# Changing a minibinder against an amino-acid N-acetyltransferase

The surface covered by this 88-residue minibinder belongs to an amino-acid N-acetyltransferase from Burkholderiaceae. It consists mainly of two helical stretches and nearby loops, where charged side chains surround hydrophobic ones. All structures and binding effects described here were computed, and none was measured.

Target sequence: MKIRSAKDDDLVGIKSLLATCELPTEDVTTGLLPGFLVAVDEGAAIVGSVCLEPLGADALLRSLSVALHLRATGLGKSLRLAIEREARASNYGSLWLLTTSTPQFFENHGYSAVKRTDVPDEVRETAQFMRLCPSTAVCMRKHFACAITLRAIERDERLAR

Starting binder sequence: SSRKLLRQLGKLIRKFKKGEATIKDGKKMVKVFEKIAKAMPKDEDFLMNIYFIIVNLFKPYAKKSKKFKKLLEEFEEMFEEFLEKNNQ

In silico complex, binder last:
Amino acid sequence: MKIRSAKDDDLVGIKSLLATCELPTEDVTTGLLPGFLVAVDEGAAIVGSVCLEPLGADALLRSLSVALHLRATGLGKSLRLAIEREARASNYGSLWLLTTSTPQFFENHGYSAVKRTDVPDEVRETAQFMRLCPSTAVCMRKHFACAITLRAIERDERLAR
Amino acid sequence: SSRKLLRQLGKLIRKFKKGEATIKDGKKMVKVFEKIAKAMPKDEDFLMNIYFIIVNLFKPYAKKSKKFKKLLEEFEEMFEEFLEKNNQ
């Protein structure tokens, strides 16, 4: 299984996978493709996807999907790690997401639930938040703490002097 | 120990921030990171944060030095291999 950036040719395969997973496809256009990563099998079939949608200083993690026959193989974790690496490489401060079925999975990986009243306007105004995800979806946020990590390392070095 | 490795990393970070780092310091930073990752393989967010701290420190040097550009590329490749191995 290989994870790679999406190509224009992948649009149909991505939408087919999302539809099979009962995820929204109507706002998945060629304009969104630069934010997609795909997992492909040996036959070049798209068997996983995940996307970053920019929100200024932050991004929305969306459209995370794994083919039904490949669930529980660790592919979902691999896609999450890959997209988080992309988000850090792009200097986003936080990732946001909406989930109905898997909030515990994301809590185990550094995401925290945010009350809908505390959600920033940039997230609140997305199609995902406004109309595409159920009102029962939990909004979650992961803060990338590179500055906090750097301070902790520098503090330990300073104290050792 | 992990604490000793983090102190070595902090000393190198300071040298890079001052603009005083050499290719030797860059190679040492990669080796220190490898030891930290080996000692703490399950701390993925911590390791990812350190990885990007190092990448961002290397980038200005890589713009001015082919040796640093190659070192950065090798570091990025090594980290991708580490992630693949530890997330199986």
């Amino acid at each position: 299984m290989k994870i790679r950036s999406a190509k224009d040719d992948d649009l149909v395969g991505i939408k087919s996978l999302l539809a099979t997973c009962e995820l929204p496809t109507e706002d998945v256009t060629t304009g969104l493709l630069p934010g997609f990563l795909v997992a492909v099998d040996e036959g070049a079939a798209i068997v996983g996807s995940v996307c970053l949608e920019p929100l200024g200083a932050d991004a929305l993690l969306r459209s995370l999907s794994v083919a039904l026959h490949l669930r529980a193989t660790g592919l979902g974790k691999s896609l999450r790690l890959a997209i988080e690496r992309e988000a850090r490489a792009s200097n986003y401060g936080s990732l946001w997401l909406l989930t109905t079925s898997t909030p515990q999975f994301f809590e185990n990986h550094g995401y925290s639930a945010v009350k809908r009243t505390d959600v920033p306007d940039e997230v609140r105004e997305t199609a995902q938040f406004m109309r595409l995800c159920p009102s029962t979806a939990v909004c979650m946020r992961k803060h990338f703490a590179c500055a906090i990590t750097l301070r902790a390392i520098e503090r330990d070095e300073r104290l050792a002097r | 120990s992990s604490r000793k490795l983090l102190r070595q990393l902090g000393k190198l970070i300071r040298k890079f921030k001052k603009g005083e780092a050499t290719i030797k310091d860059g190679k040492k930073m990669v080796k220190v990171f490898e030891k930290i990752a080996k000692a703490m393989p399950k701390d993925e967010d911590f390791l990812m944060n350190i990885y990007f701290i190092i990448v961002n420190l290397f980038k200005p040097y890589a713009k001015k030095s082919k040796k640093f550009k190659k070192l950065l590329e090798e570091f990025e490749e090594m980290f991708e291999e580490f992630l693949e191995k530890n997330n199986q």

In the starting model, binder helix 3 lay against the target's Arg85, Arg88 and Thr149, helix 1 reached Leu150 and Glu154, and helix 4 touched Arg85. Each design was made from the best design so far and compared with it.

## L83W

Predicted binding was essentially unchanged by L83W. In binder helix 4, Leu83 had packed against the target's Arg85, whereas tryptophan lay against Leu81. Binder Phe79 took over the Arg85 contact and Asn87 gained a backbone hydrogen bond with target Ser78, but binder Glu44 lost its salt bridge to Arg80. These gains and losses may have cancelled, and the starting design was retained.

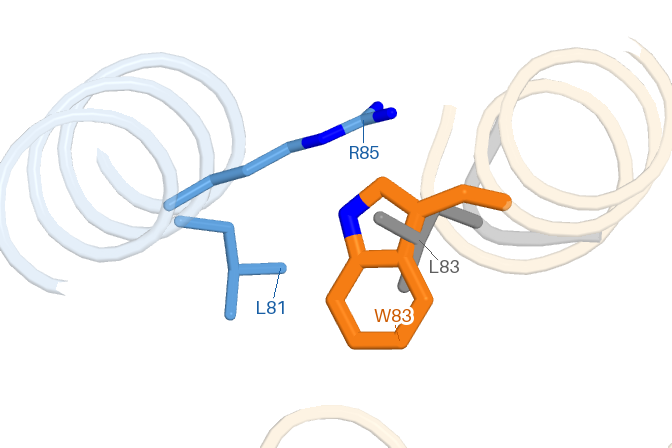
L83W beside target Leu81 and Arg85, with the old side chain in gray, the new one in orange and target residues in blue. Throughout, dashed lines are the polar contacts of just the one model drawn; the text counts only contacts that most of the models share.

## R7M/I13L

The R7M/I13L design was predicted to bind more weakly. In helix 1, Arg7 had grazed the target's Asp156, Glu157 and Ala160, while Ile13 had packed against Leu150. The changed binder could not be placed reliably on the target. Losing a positive charge near acidic residues or reshaping the hydrophobic contact could have been responsible, and neither change was kept.

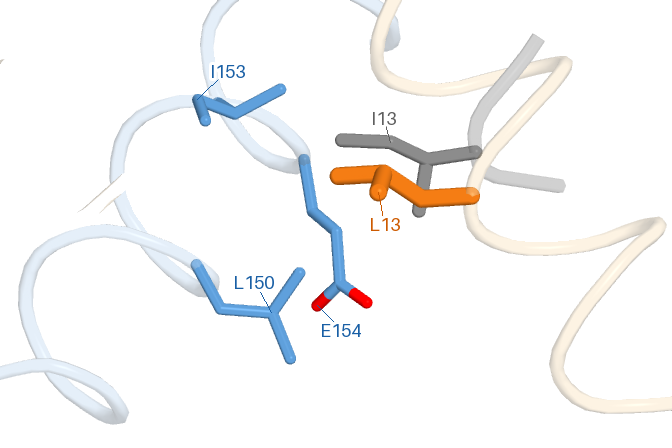
I13L with target Leu150, Ile153 and Glu154.

## F52W

F52W underperformed in silico and was discarded. Phe52, in helix 3, had rested against the target's Arg85, Arg88 and Ala89. With tryptophan there, no dependable model of the complex emerged, perhaps because the larger ring system did not fit so close to the target helix.

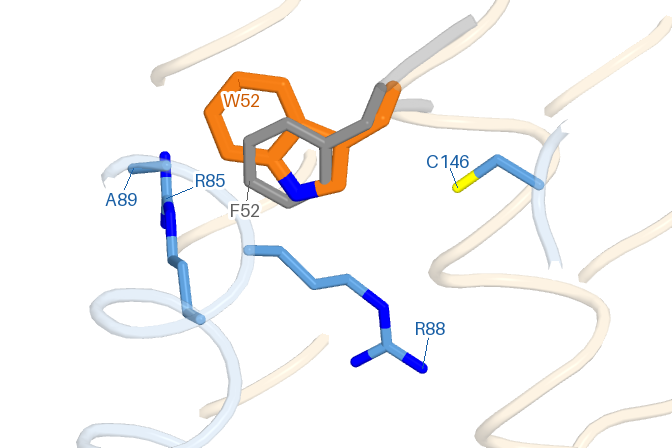
F52W with target Arg85, Arg88, Ala89 and Cys146.

## I53Q/E80S

Predicted binding was sharply reduced by I53Q/E80S. Ile53 in helix 3 had packed against the target's Thr149 and Leu150, while Glu80 in helix 4 had only brushed Arg85. The new binding arrangement was uncertain. A polar amide would be a poor match for leucine, although removing a negative charge near Arg85 may also have mattered. Both changes were dropped.

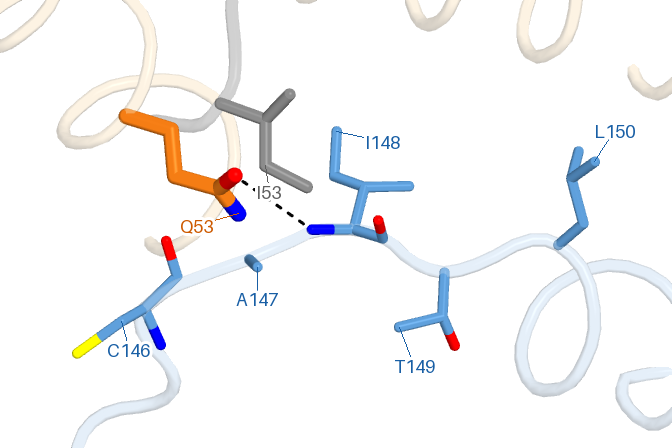
I53Q beside the target segment from Cys146 to Leu150.

## S2E/Y51H

The S2E/Y51H design outperformed the starting design in silico. Position 2, in helix 1, made no lasting target contact as either serine or glutamate. In helix 3, Tyr51 had made none either, and histidine only skimmed the target's Arg85.

The clearer differences lay elsewhere. Binder Glu76 formed a salt bridge with Arg85, Met48 packed against target Glu84, and Phe52 traded its Arg85 contact for one with Cys146. The benefit may therefore have been indirect, and it could not be assigned to either change alone. This became the best design so far.

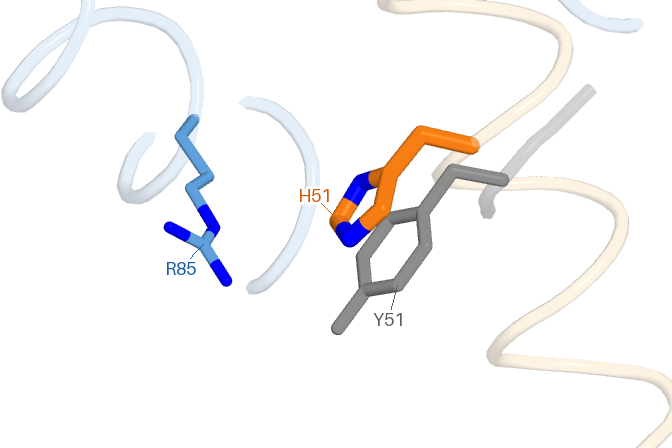
Y51H with target Arg85.

## E44K

With E44K, the binder was predicted to bind far more weakly. Glu44, in helix 3, had formed a salt bridge with the target's Arg80 and packed against Leu81. The lysine design gave no trustworthy complex. Reversing the charge probably turned attraction into repulsion in a patch that also held target Lys77, so glutamate stayed.

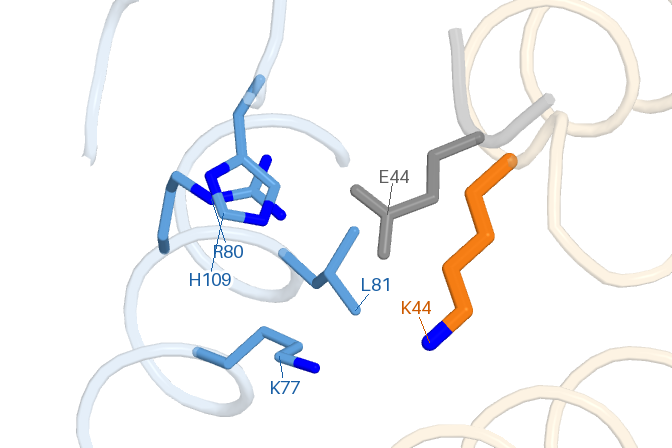
E44K with target Lys77, Arg80, Leu81 and His109.

## L83Y

L83Y reduced predicted binding. Leu83 had by then only a marginal contact with the target's Leu81. Tyrosine packed against that residue and hydrogen-bonded to the backbone of Ala82, but binder Asn87 lost its hydrogen bond to the backbone of target Gly74. As with tryptophan, a larger ring seemed to gain local contact at a cost elsewhere. Leucine was retained.

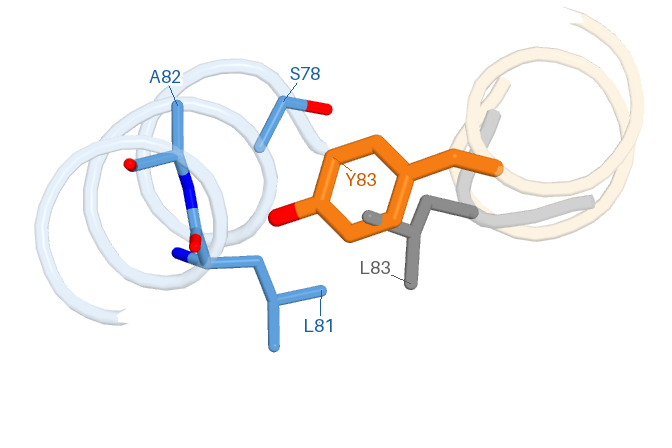
L83Y with target Ser78, Leu81 and Ala82.

## G10A

The G10A design underperformed in silico and was set aside. Gly10, in helix 1, had scarcely reached the target's Ile153, whereas alanine packed against it. Alanine also generally stabilizes helices better than glycine, so the contacts offered no clear explanation.

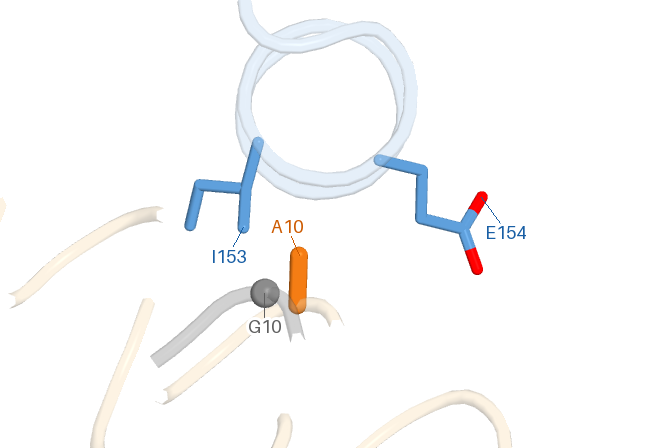
G10A with target Ile153 and Glu154.

## L6F

Weaker binding was predicted for L6F. Leu6, also in helix 1, had lightly touched the target's Ile153, and phenylalanine made only glancing contacts with Ile153 and Arg158. The ring apparently added bulk without finding a surface to fit against, and leucine stayed.

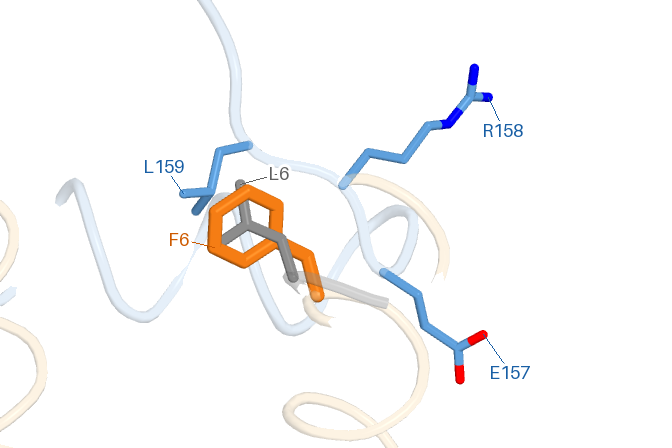
L6F with target Glu157, Arg158 and Leu159.

## I13S/H51E

Predicted binding fell with I13S/H51E. Ser13 exchanged the packing of isoleucine against target Leu150 for a hydrogen bond to Glu154, and binder Arg14 gained one to the Glu154 backbone. Glu51 turned the faint contact of histidine with target Arg85 into a salt bridge.

However, binder Glu76 lost its own bridge to Arg85, Glu44 lost its bridge to Arg80, and Met48 no longer packed against Glu84. The new polar contacts apparently did not repay these losses. The separate effects of the two changes remained unknown, and neither was carried forward.

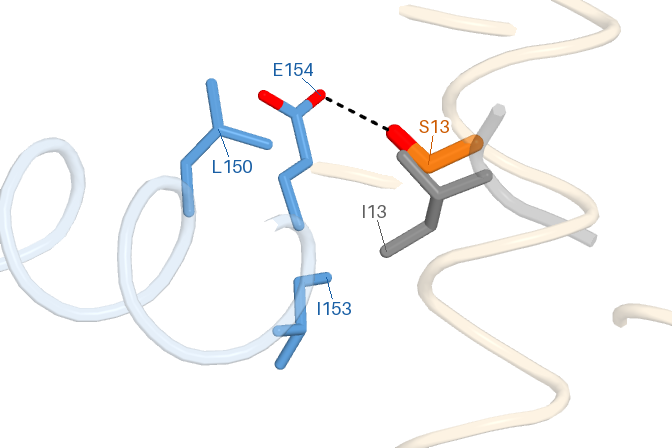
I13S with target Leu150, Ile153 and Glu154.

## R7K

The R7K design was predicted to bind more weakly. In the best design so far, Arg7 formed a salt bridge with the target's Asp156, whereas lysine merely packed against it. The charge was conserved, so the reach and multiple hydrogen-bond donors of the guanidinium group may have mattered. Arginine was kept.

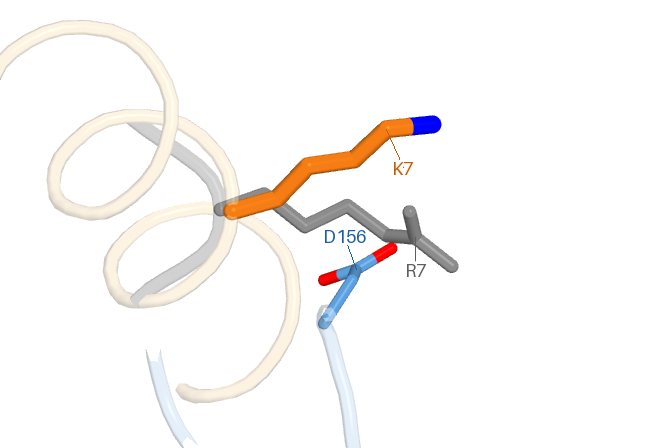
R7K with target Asp156.

## F46L

F46L improved predicted binding. In helix 3, Phe46 had packed against the target's Thr149, whereas leucine met Leu159. Binder Met48 lost its contact with Glu84, but helix 1 gained several: Glu2 formed a salt bridge with Arg161, Arg3 hydrogen-bonded to the backbone of Asp156, and Leu6 packed against Ile153.

The smaller aliphatic side chain may have let the target's terminal loop settle against the binder. This design, carrying S2E/F46L/Y51H, became the best design so far.

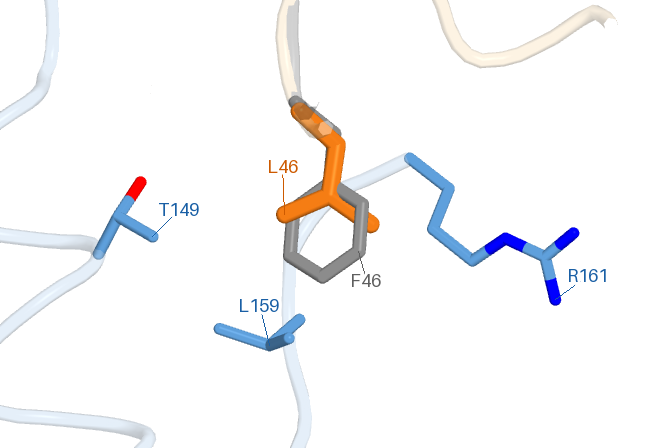
F46L with target Thr149, Leu159 and Arg161.

## E2L

E2L underperformed in silico. Leucine could not replace the salt bridge from Glu2 to the target's Arg161 and made no consistent target contact. Binder Met40 also lost its packing against Arg161, Leu6 its packing against Ile153, and Asp45 its bridge to Arg88. The glutamate probably helped hold the target's loop in this design, and it was retained.

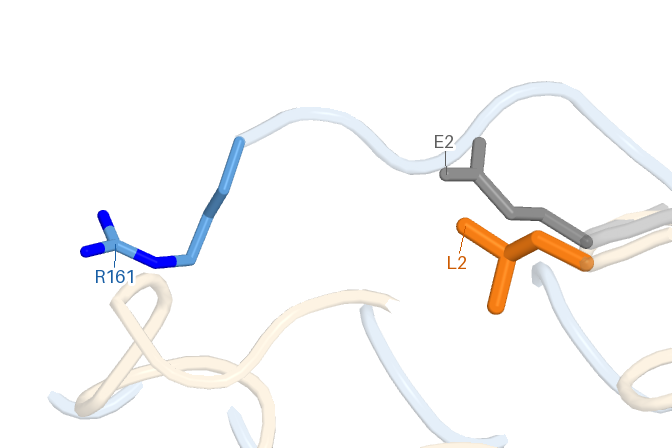
E2L with target Arg161.

## F52A

The F52A design was predicted to bind more tightly. Phe52 had packed against the target's Arg88, Ala89 and Cys146, and alanine kept only the Arg88 contact. Binder Glu80 also lost a salt bridge to Arg85. In exchange, Glu44 packed against target Leu81, Met48 regained Glu84, and Asn49 hydrogen-bonded to the backbone of Phe144.

Together with the tryptophan result, this suggested that bulk at position 52 hindered the seating of helix 3. The change was added to the best design so far.

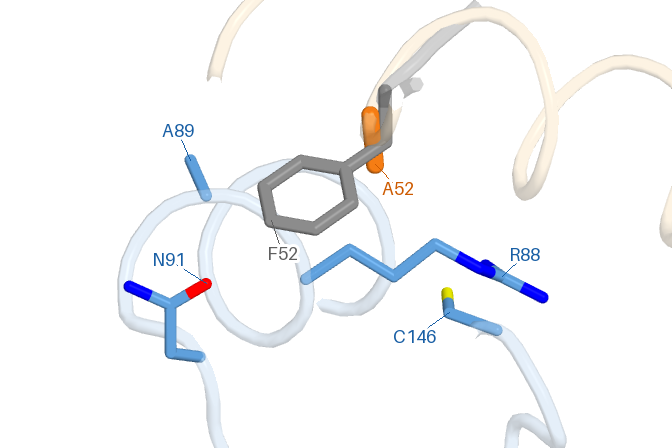
F52A with target Arg88, Ala89, Asn91 and Cys146.

## L46K/N49D

L46K/N49D left predicted binding about the same. Lys46 gave up the contact of leucine with target Leu159 and found no stable partner. Asn49, in helix 3, had hydrogen-bonded to Arg88, Thr149 and the Phe144 backbone while packing against Cys146 and Thr149. Aspartate instead formed a salt bridge with Arg88 and packed against Ala145 and Cys146.

Along helix 1, Lys11 packed against target Glu157, and Arg14 formed a bridge to it while approaching the like-charged Arg161. Meanwhile, Glu2 lost its bridge to Arg161, and Leu6 and Leu9 lost their packing against Leu159 and Ile153, respectively. These effects may have offset one another, and the pair was not adopted.

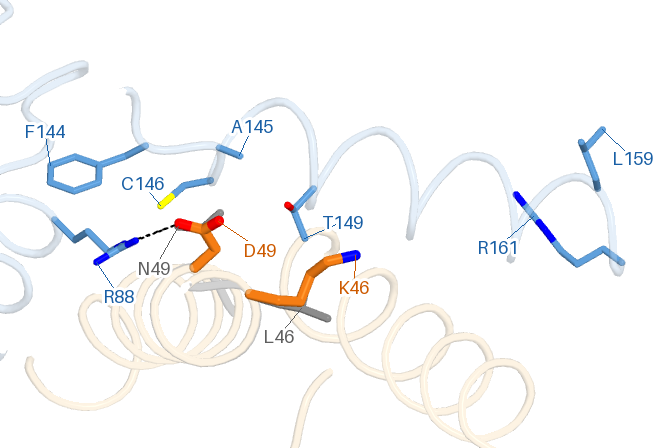
L46K/N49D with target residues including Arg88, Phe144, Cys146, Thr149 and Leu159.

## The final design

The best design overall carried S2E/F46L/Y51H/F52A. It was predicted to bind far more tightly than the starting design, and its interface was modelled with confidence.

Final binder sequence: SERKLLRQLGKLIRKFKKGEATIKDGKKMVKVFEKIAKAMPKDEDLLMNIHAIIVNLFKPYAKKSKKFKKLLEEFEEMFEEFLEKNNQ

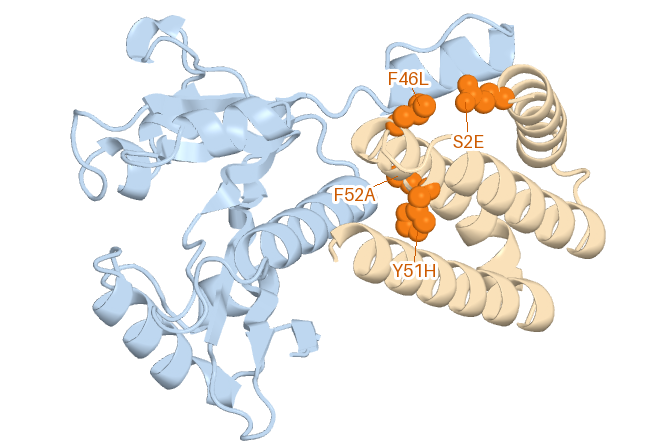
The final complex, with the target in pale blue, the binder in pale orange and side chains that differ from the start as orange spheres.

## What this target wants from a binder

The predictions favored complementary charges: binder Glu44 against target Arg80, Glu2 against Arg161, and Arg7 against Asp156. The final model also paired binder Asp45 with Arg88 and Lys142, Asp43 with Arg161, Glu76 with Arg85, and Lys17 with Glu154, although these positions were never varied.

Aliphatic side chains covered the hydrophobic patch, with binder Ile13 and Ile53 on target Leu150, Leu6, Leu9 and Ile50 on Ile153, and Leu46 on Leu159. Nearby, binder Asn49 supplied hydrogen bonds to Arg88, Thr149 and the Phe144 backbone. Position 52 did best with a small side chain, and position 46 did better with leucine than with phenylalanine.

The predictions argued against a positive charge at position 44, large rings at 6 and 52, alanine at 10, lysine at 7 and leucine at 2. Aromatic residues at 83 offered no advantage. Polar replacements at 13 and 53 were also disfavored, though they were tested only alongside other changes. Overall, the models favored side chains that preserved contacts across the interface over those that merely added contacts of their own.